Engineer: How does a nanobody grip a site that mixes greasy helical side chains with charged arginines? The target is a methyltransferase domain-containing protein from an Acidimicrobiia bacterium.

Target: MDTQPWSRFRAGLYSILFRAPKTNRLLVDLAGLSPADRVLDIGCGPGAAVRMAAEVAAESVGVDRADPMIDIARRRSRGLGNVRFEVGSAEALPFPDGAFTIVLAAHSFHHWEDRRAGLAEVARVLADGGRLLILEQYGKKHGLNDAQAATVQADMEELGFGGVKPAKHDKQLLISGDAGP

Starting nanobody: QVQLQESGGGLVQAGGSLRLSCAASGGTYIIQAMGWFRQAPGKEREFVAASIVADGKTYYADSVRGRFTISRDNAKNTVYLEMNSLKPEDTAVYYCAAWATPVDSDDDRTLATFWGQGTQVTVSS

Co-folded model of the target and the binder:
């Protein structure tokens, strides 16, 4: 039984607007940011992780394919001189080669239309030795299980990422890796 | 605090049209979605339509799909409900609703819901 337009509306609204605040904090903490870092958050939504990263990093940038979401992120970030937001997709990042030292994807990687193309773009925009951190729910339909994580790891290694390590943190799965020269 | 001001209700003959408006004003909140519910005498309040600001996606109750259109004017924080091909069973008090988050909060669980006072729509046969 489909109760259904109301329920679909609520699901749609929550799926666009909410990441759990603990999840954003966890990913930013795991990134181990320094004042020299230039951070990109892919699928930034209303910009919570971008603002958290900006507390430490030299620059923090968010990208999201949804124009209206970027408008919200900009409004919430007024007065922060080291954040900015762009409309774009993981598969075609509107940034130059080597622009970032850290790339984050919190609960957004599973929405990429072409995961391998997105990973190739991440490799392109990362400076040499820059890091990618992907955080997803572990074992969920809208997350990653062990087999899927192994596939992501293999794709990252083929694209030249080193040190690729899946790791569990509570109910989350972290996949991280370093960009090669 | 978000305040919602509805207008456009009234009496109309079956087959006719009405346009409801709801203007949102006030405060320290960012509007994330707006929509409409209705409540007929002796019935529970029911969902009619809603629109999400971020992606513009719209949602309609099955009973109104194809007859009602929701639209939004972002510059004015105003939502509209165009009601066409009205039937006597559309007779109800129509309530505007807004879903909003505080401007200073990154806590995703702070989505608040605000309601208008309601406007009467009466469809005569």

Analyst: Nonpolar groups favor burial, while charges need water or partners. All structures and outcomes here are computed, not measured. Numbering runs sequentially along each chain, without an antibody scheme. Each mutant is compared with the parent, the best design so far.

Engineer: What does Q32F/P102N/V103D do?

Analyst: It is predicted to be harmless, and the parent stays. In CDR1, Phe32 keeps the glutamine's contact with target Leu17 and adds Met69 and Ile72. In CDR3, Thr101 loses a hydrogen bond to target Arg76 while Asp106 gains a salt bridge there.

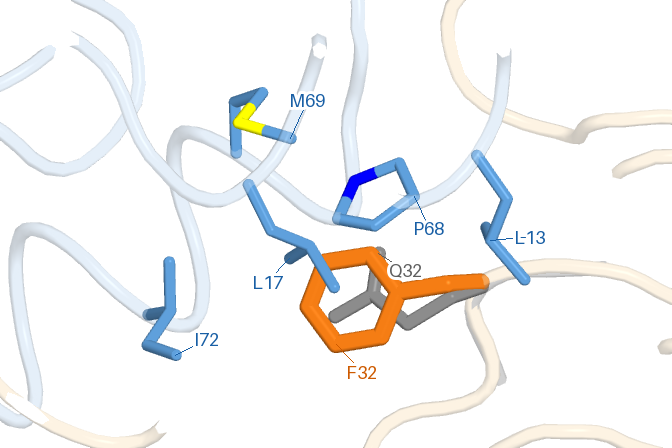
Q32F (old binder overlaid on the new pose) near Leu17, Met69 and Ile72, with the old side chain gray, the new orange and target residues blue. Only one of the repeated predictions is pictured each time, with dashes for its possible hydrogen bonds; the text counts only contacts that most of the models share.

Engineer: And I30D/V53M/W99V?

Analyst: This mutant underperforms in silico, with no reliable pose. The parent's Ile30 lies against target Arg75 and Arg76, and its CDR3 Trp99 covers Trp6, Phe9 and Leu13. Shrinking that ring may cost nonpolar burial.

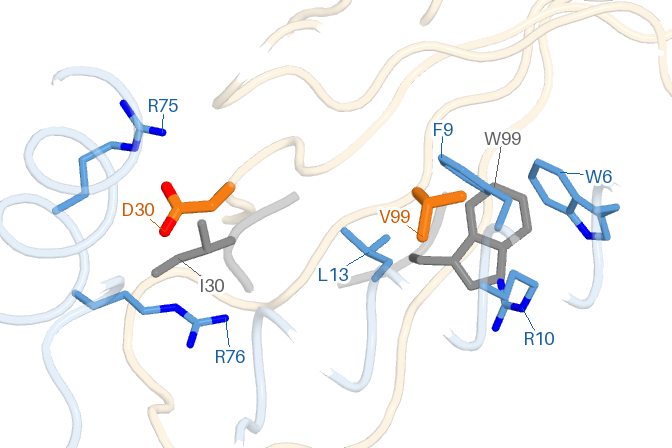
W99V and I30D with target Trp6, Phe9, Leu13, Arg75 and Arg76.

Engineer: What about A50V/D107K/D108F?

Analyst: Predicted affinity decreases, and the placement is uncertain. In the parent, CDR2's Ala50 meets target Phe9 and Asp108 meets Phe18. Removing two CDR3 acids near target arginines could be unfavorable.

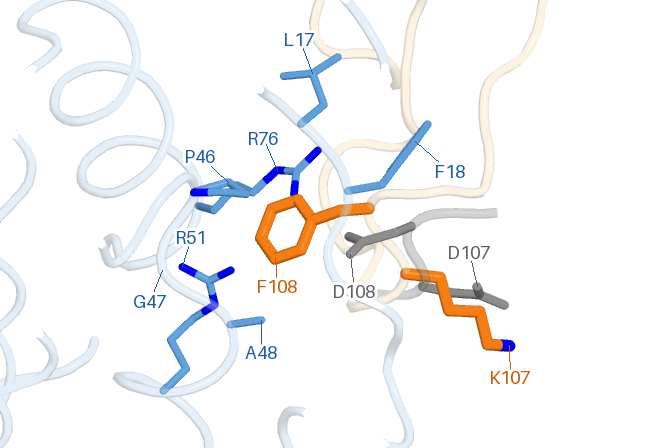
D108F and D107K, overlaid on the parent's pose, near target Phe18, Arg51 and Arg76.

Engineer: How does P102Y/S105W/D108Q fare?

Analyst: Predicted affinity is essentially unchanged. Tyr102 finds no lasting partner, Trp105 only grazes target Arg76 as serine does, and Gln108 leaves Phe18. The added rings bring no new packing.

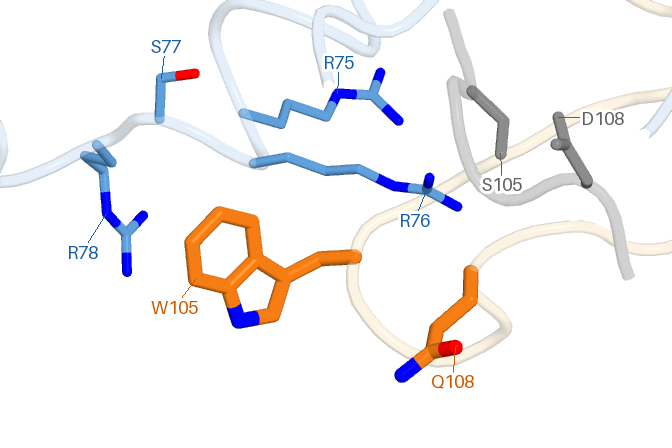
D108Q and S105W near target Arg75 and Arg76, with the old binder overlaid.

Engineer: And D55A/P102A?

Analyst: The pair is predicted to be harmless. In CDR2, Ala55 holds target Ile16 more loosely than aspartate, but binder Ile52 picks up that contact, perhaps compensating.

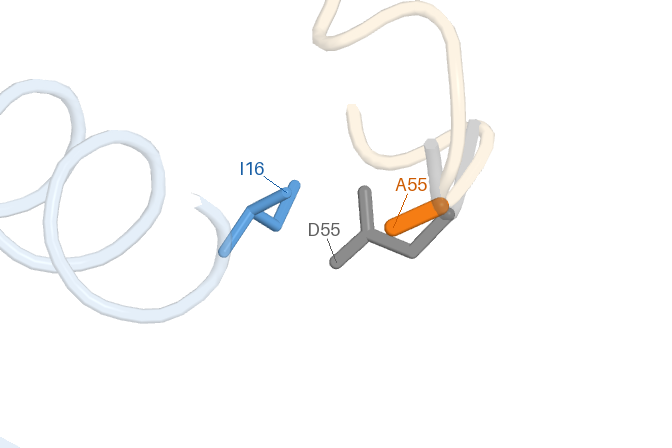
D55A beside target Ile16, with the old binder overlaid.

Engineer: What happens with I30F/R109K/L111A?

Analyst: It performs like the parent in silico. Phe30 trades target Arg76 for Ile72, and CDR3's Lys109 settles against Phe18. Ala111 gives up leucine's contacts with Leu13, Tyr14 and Phe18, so gains and losses may cancel.

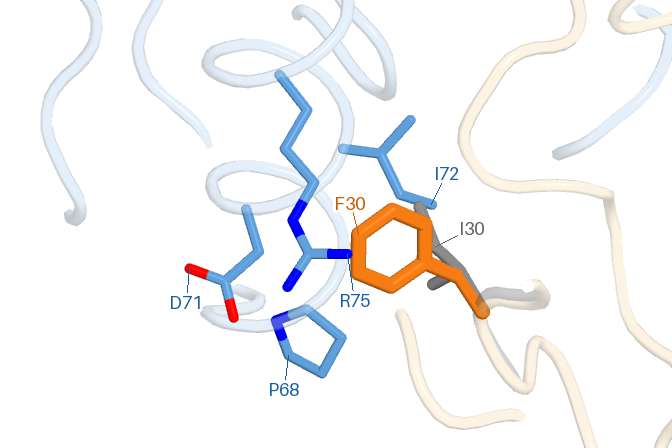
I30F near target Ile72 and Arg75, with the old binder overlaid.

Engineer: And I30F/Q32L/D55N?

Analyst: Predicted affinity increases, making this the parent. Phe30 rests on target Ile72 and Arg75, Leu32 offers Leu17 a nonpolar partner, and Asn55 only brushes Ile16. Binder Pro102 gains a backbone hydrogen bond to Arg76. Better nonpolar matching may contribute, but no replacement is isolated.

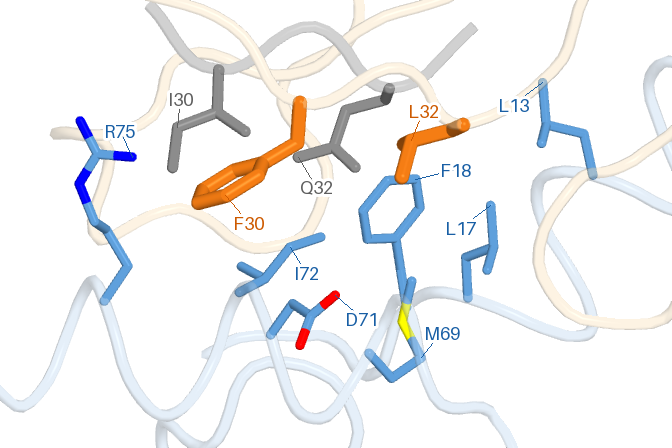
Q32L and I30F with target Leu17, Ile72 and Arg75.

Engineer: What about Y59R/P102V/L111Y?

Analyst: It underperforms badly in silico and yields no trustworthy pose. The parent's CDR2 Tyr59 contacts target Arg8 and Phe9, Pro102 bonds to Arg76, and Leu111 meets Leu13 and Tyr14. Any of these could be disturbed.

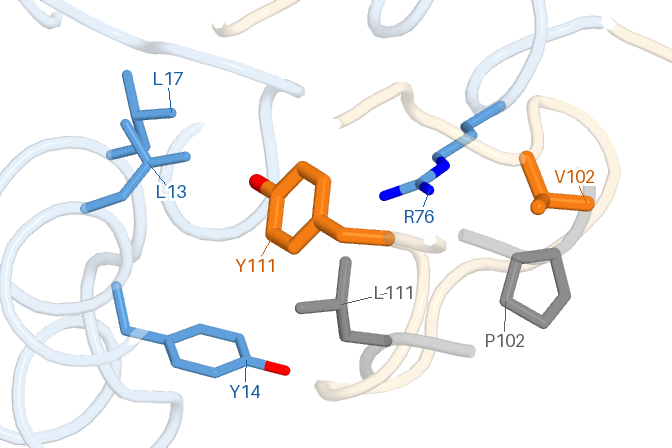
L111Y and P102V with target Leu13, Tyr14 and Arg76.

Engineer: And I52S/D108L/R109Q?

Analyst: These are predicted to be harmful. Small, polar Ser52 loses most of isoleucine's packing along target Phe9, Gly12, Leu13 and Ile16. Leu108 cannot keep aspartate's salt bridge to Arg76, and Gln109 drops Ala20. Both burial and charge pairing seem to suffer.

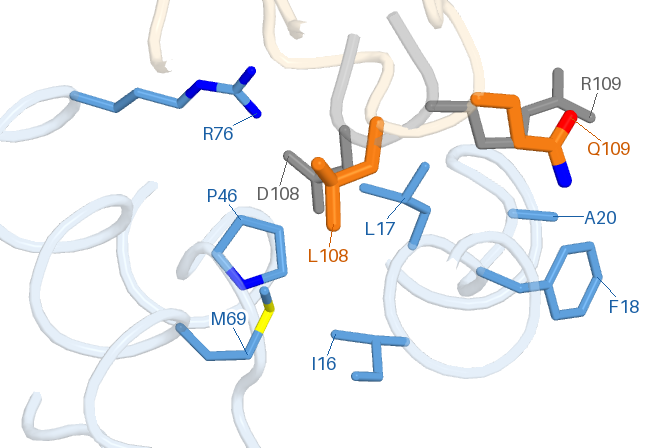
D108L and R109Q near target Phe18, Ala20, Pro46 and Arg76.

Engineer: How about Y59R/S105D/D108E?

Analyst: Predicted affinity holds level. Arg59 keeps only a glancing contact with target Phe9. Asp105 retains a backbone hydrogen bond to Arg76, and Glu108 has one in place of the salt bridge. Y59R is thus tolerable in this combination.

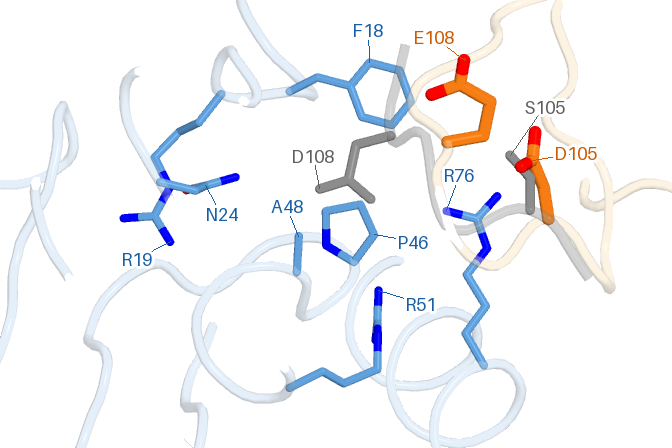
D108E and S105D near target Phe18, Arg51 and Arg76.

Engineer: And I52V/N55R/R109N?

Analyst: It outperforms the parent in silico and replaces it. Val52 keeps target Phe9 and Leu13, while Arg55 lies against Ile16, plausibly through its long aliphatic stem. Asn109 retains Phe18 and exchanges Ala20 for Pro21.

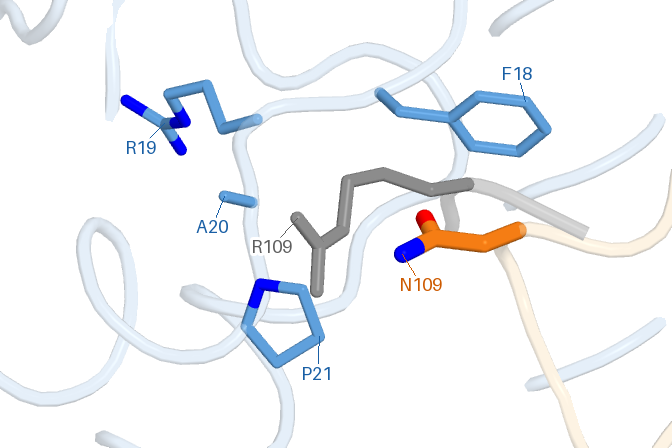
R109N beside target Phe18, Ala20 and Pro21.

Engineer: What does R55K/P102N/V103A do?

Analyst: Predicted affinity decreases. Lys55 still reaches target Ile16 and Ala103 still reaches Arg75, but Asn102 lacks proline's backbone hydrogen bond to Arg76. Since binder Ser105 gains one, the contacts explain little.

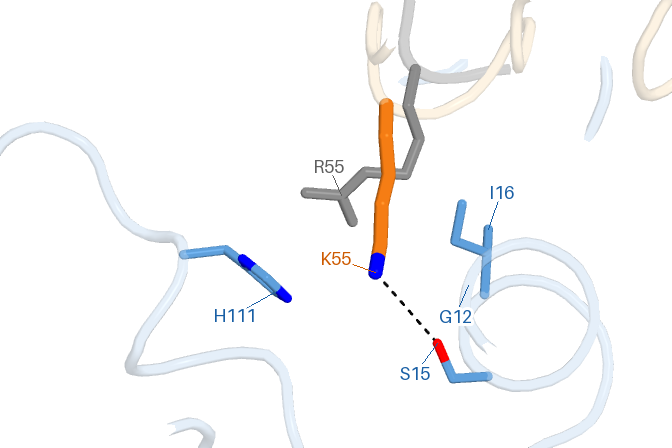
R55K near target Gly12, Ser15 and Ile16.

Engineer: And the reversion R55N/N109R?

Analyst: It underperforms in silico. Asn55 slackens against target Ile16, Arg109 loses Pro21, and binder Asp104 loses a salt bridge to Arg75. With Val52 retained, this supports Arg55 and Asn109 as a pair, without separating them.

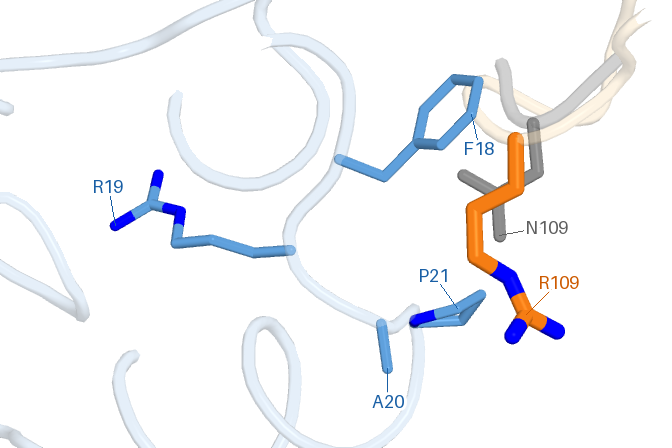
N109R beside target Phe18 and Pro21.

Engineer: What about S105T/T110L?

Analyst: This CDR3 pair is predicted to be helpful and is carried forward. Old and new side chains alike only skim target Arg76 and Phe18, respectively. The benefit may be indirect: binder Arg55 gains a hydrogen bond to Leu17's backbone, and Leu111 a backbone hydrogen bond to Arg10.

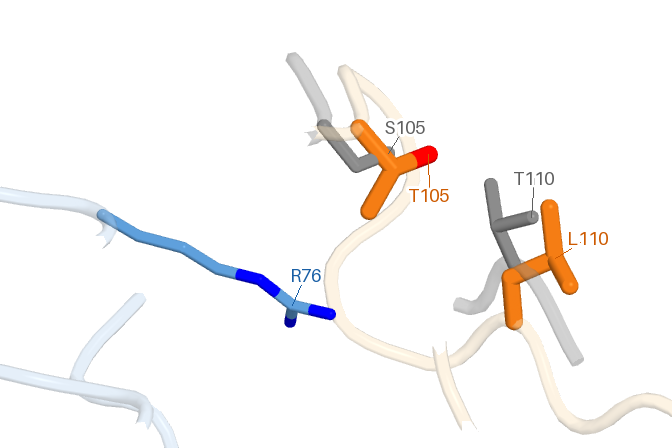
S105T and T110L with target Arg76.

Engineer: And Y29F/A50V/D106R?

Analyst: Predicted affinity increases, giving a new parent. Binder positions 29, in CDR1, and 106 make no steady contact before or after. Val50 meets target Phe9 with more nonpolar surface than alanine, and Val52 gains Leu17. Packing may improve, although A50V also appears in an earlier losing combination.

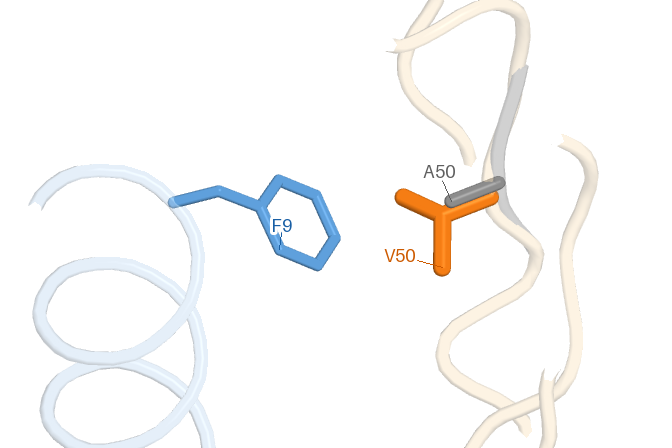
A50V against target Phe9.

Engineer: How does V52I/Y59M/D108Y fare?

Analyst: Predicted affinity decreases sharply. Ile52 adds target Ile16, while Met59 largely releases it. Tyr108 keeps a backbone hydrogen bond to Arg76 but forfeits aspartate's salt bridges to Arg51 and Arg76, a plausible cost.

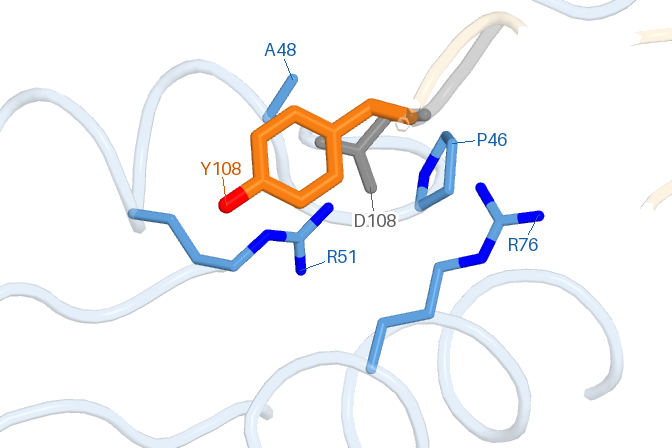
D108Y with target Pro46, Ala48, Arg51 and Arg76.

Engineer: And F30L/L110M/L111A?

Analyst: It is predicted to be very harmful. Leu30 keeps target Ile72 and Arg75, and Met110 stays peripheral. Ala111 abandons Arg10, Leu13, Leu17 and Phe18 for Tyr14. That may matter, but an earlier mutant tolerates L111A, so context seems to count.

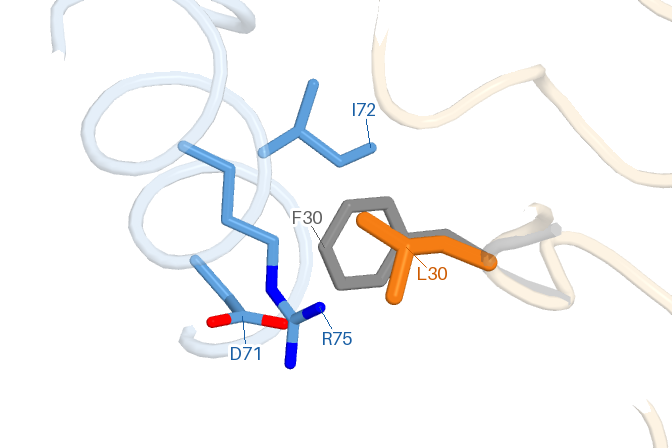
F30L near target Asp71, Ile72 and Arg75.

Engineer: What about Y59W/W99E/L111W?

Analyst: It underperforms in silico. Trp59 adds target Phe9 and Trp111 spreads onto Tyr14. Glu99 forms a salt bridge with Arg10 but loses Trp6 and Phe9, and binder Arg55 loses its bond to Leu17. The new charge pair may not repay the lost aromatic packing.

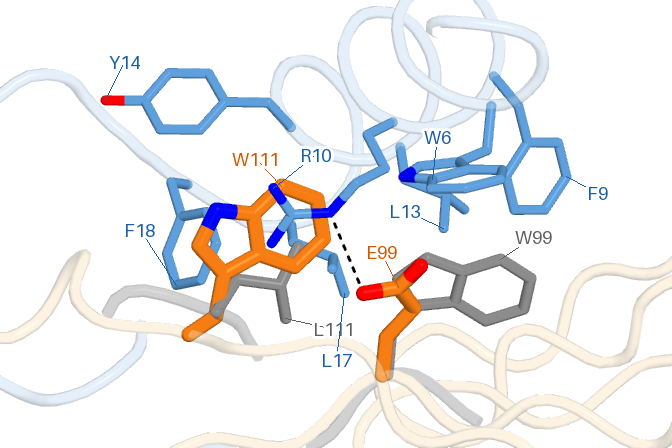
L111W and W99E with target Trp6, Phe9, Arg10, Leu13 and Tyr14.

Engineer: Which design is best overall?

Analyst: The Y29F/A50V/D106R mutant, which also inherits I30F/Q32L, I52V/N55R/R109N and S105T/T110L. It far outperforms the start in silico, with a confidently modelled interface.

Final design: QVQLQESGGGLVQAGGSLRLSCAASGGTFFILAMGWFRQAPGKEREFVAVSVVARGKTYYADSVRGRFTISRDNAKNTVYLEMNSLKPEDTAVYYCAAWATPVDTRDDNLLATFWGQGTQVTVSS

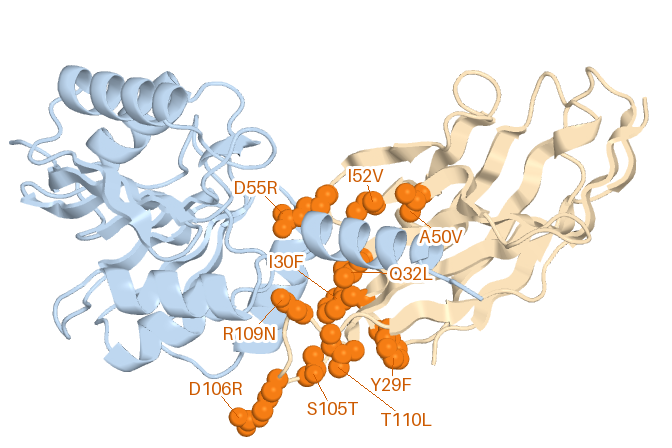
The final complex, target pale blue and binder pale orange, with side chains differing from the start as orange spheres.

Engineer: What does this target want from a binder?

Analyst: The predictions favor nonpolar cover over target Trp6, Phe9, Leu13, Leu17 and Phe18, supplied by binder Trp99, Leu111, Leu32, Val50, Val52 and framework Phe37 and Phe47. Binder Phe30 covers Ile72 and Arg75.

They also favor precise polar partners. Binder Asp108 pairs with target Arg51 and Arg76, Asp104 with Arg75, and Thr101 and Pro102 hydrogen-bond to Arg76. Binder Arg55 reaches Asp64 and the backbone of Ile16 and Leu17, while Asn109 bonds to Tyr14 and Arg19's backbone.

They disfavor combinations that give up Trp99, put serine at 52 or make 108 hydrophobic, although glutamine and glutamate at 108 are tolerated in earlier parents. Because the replacements come in groups, these preferences remain inferences.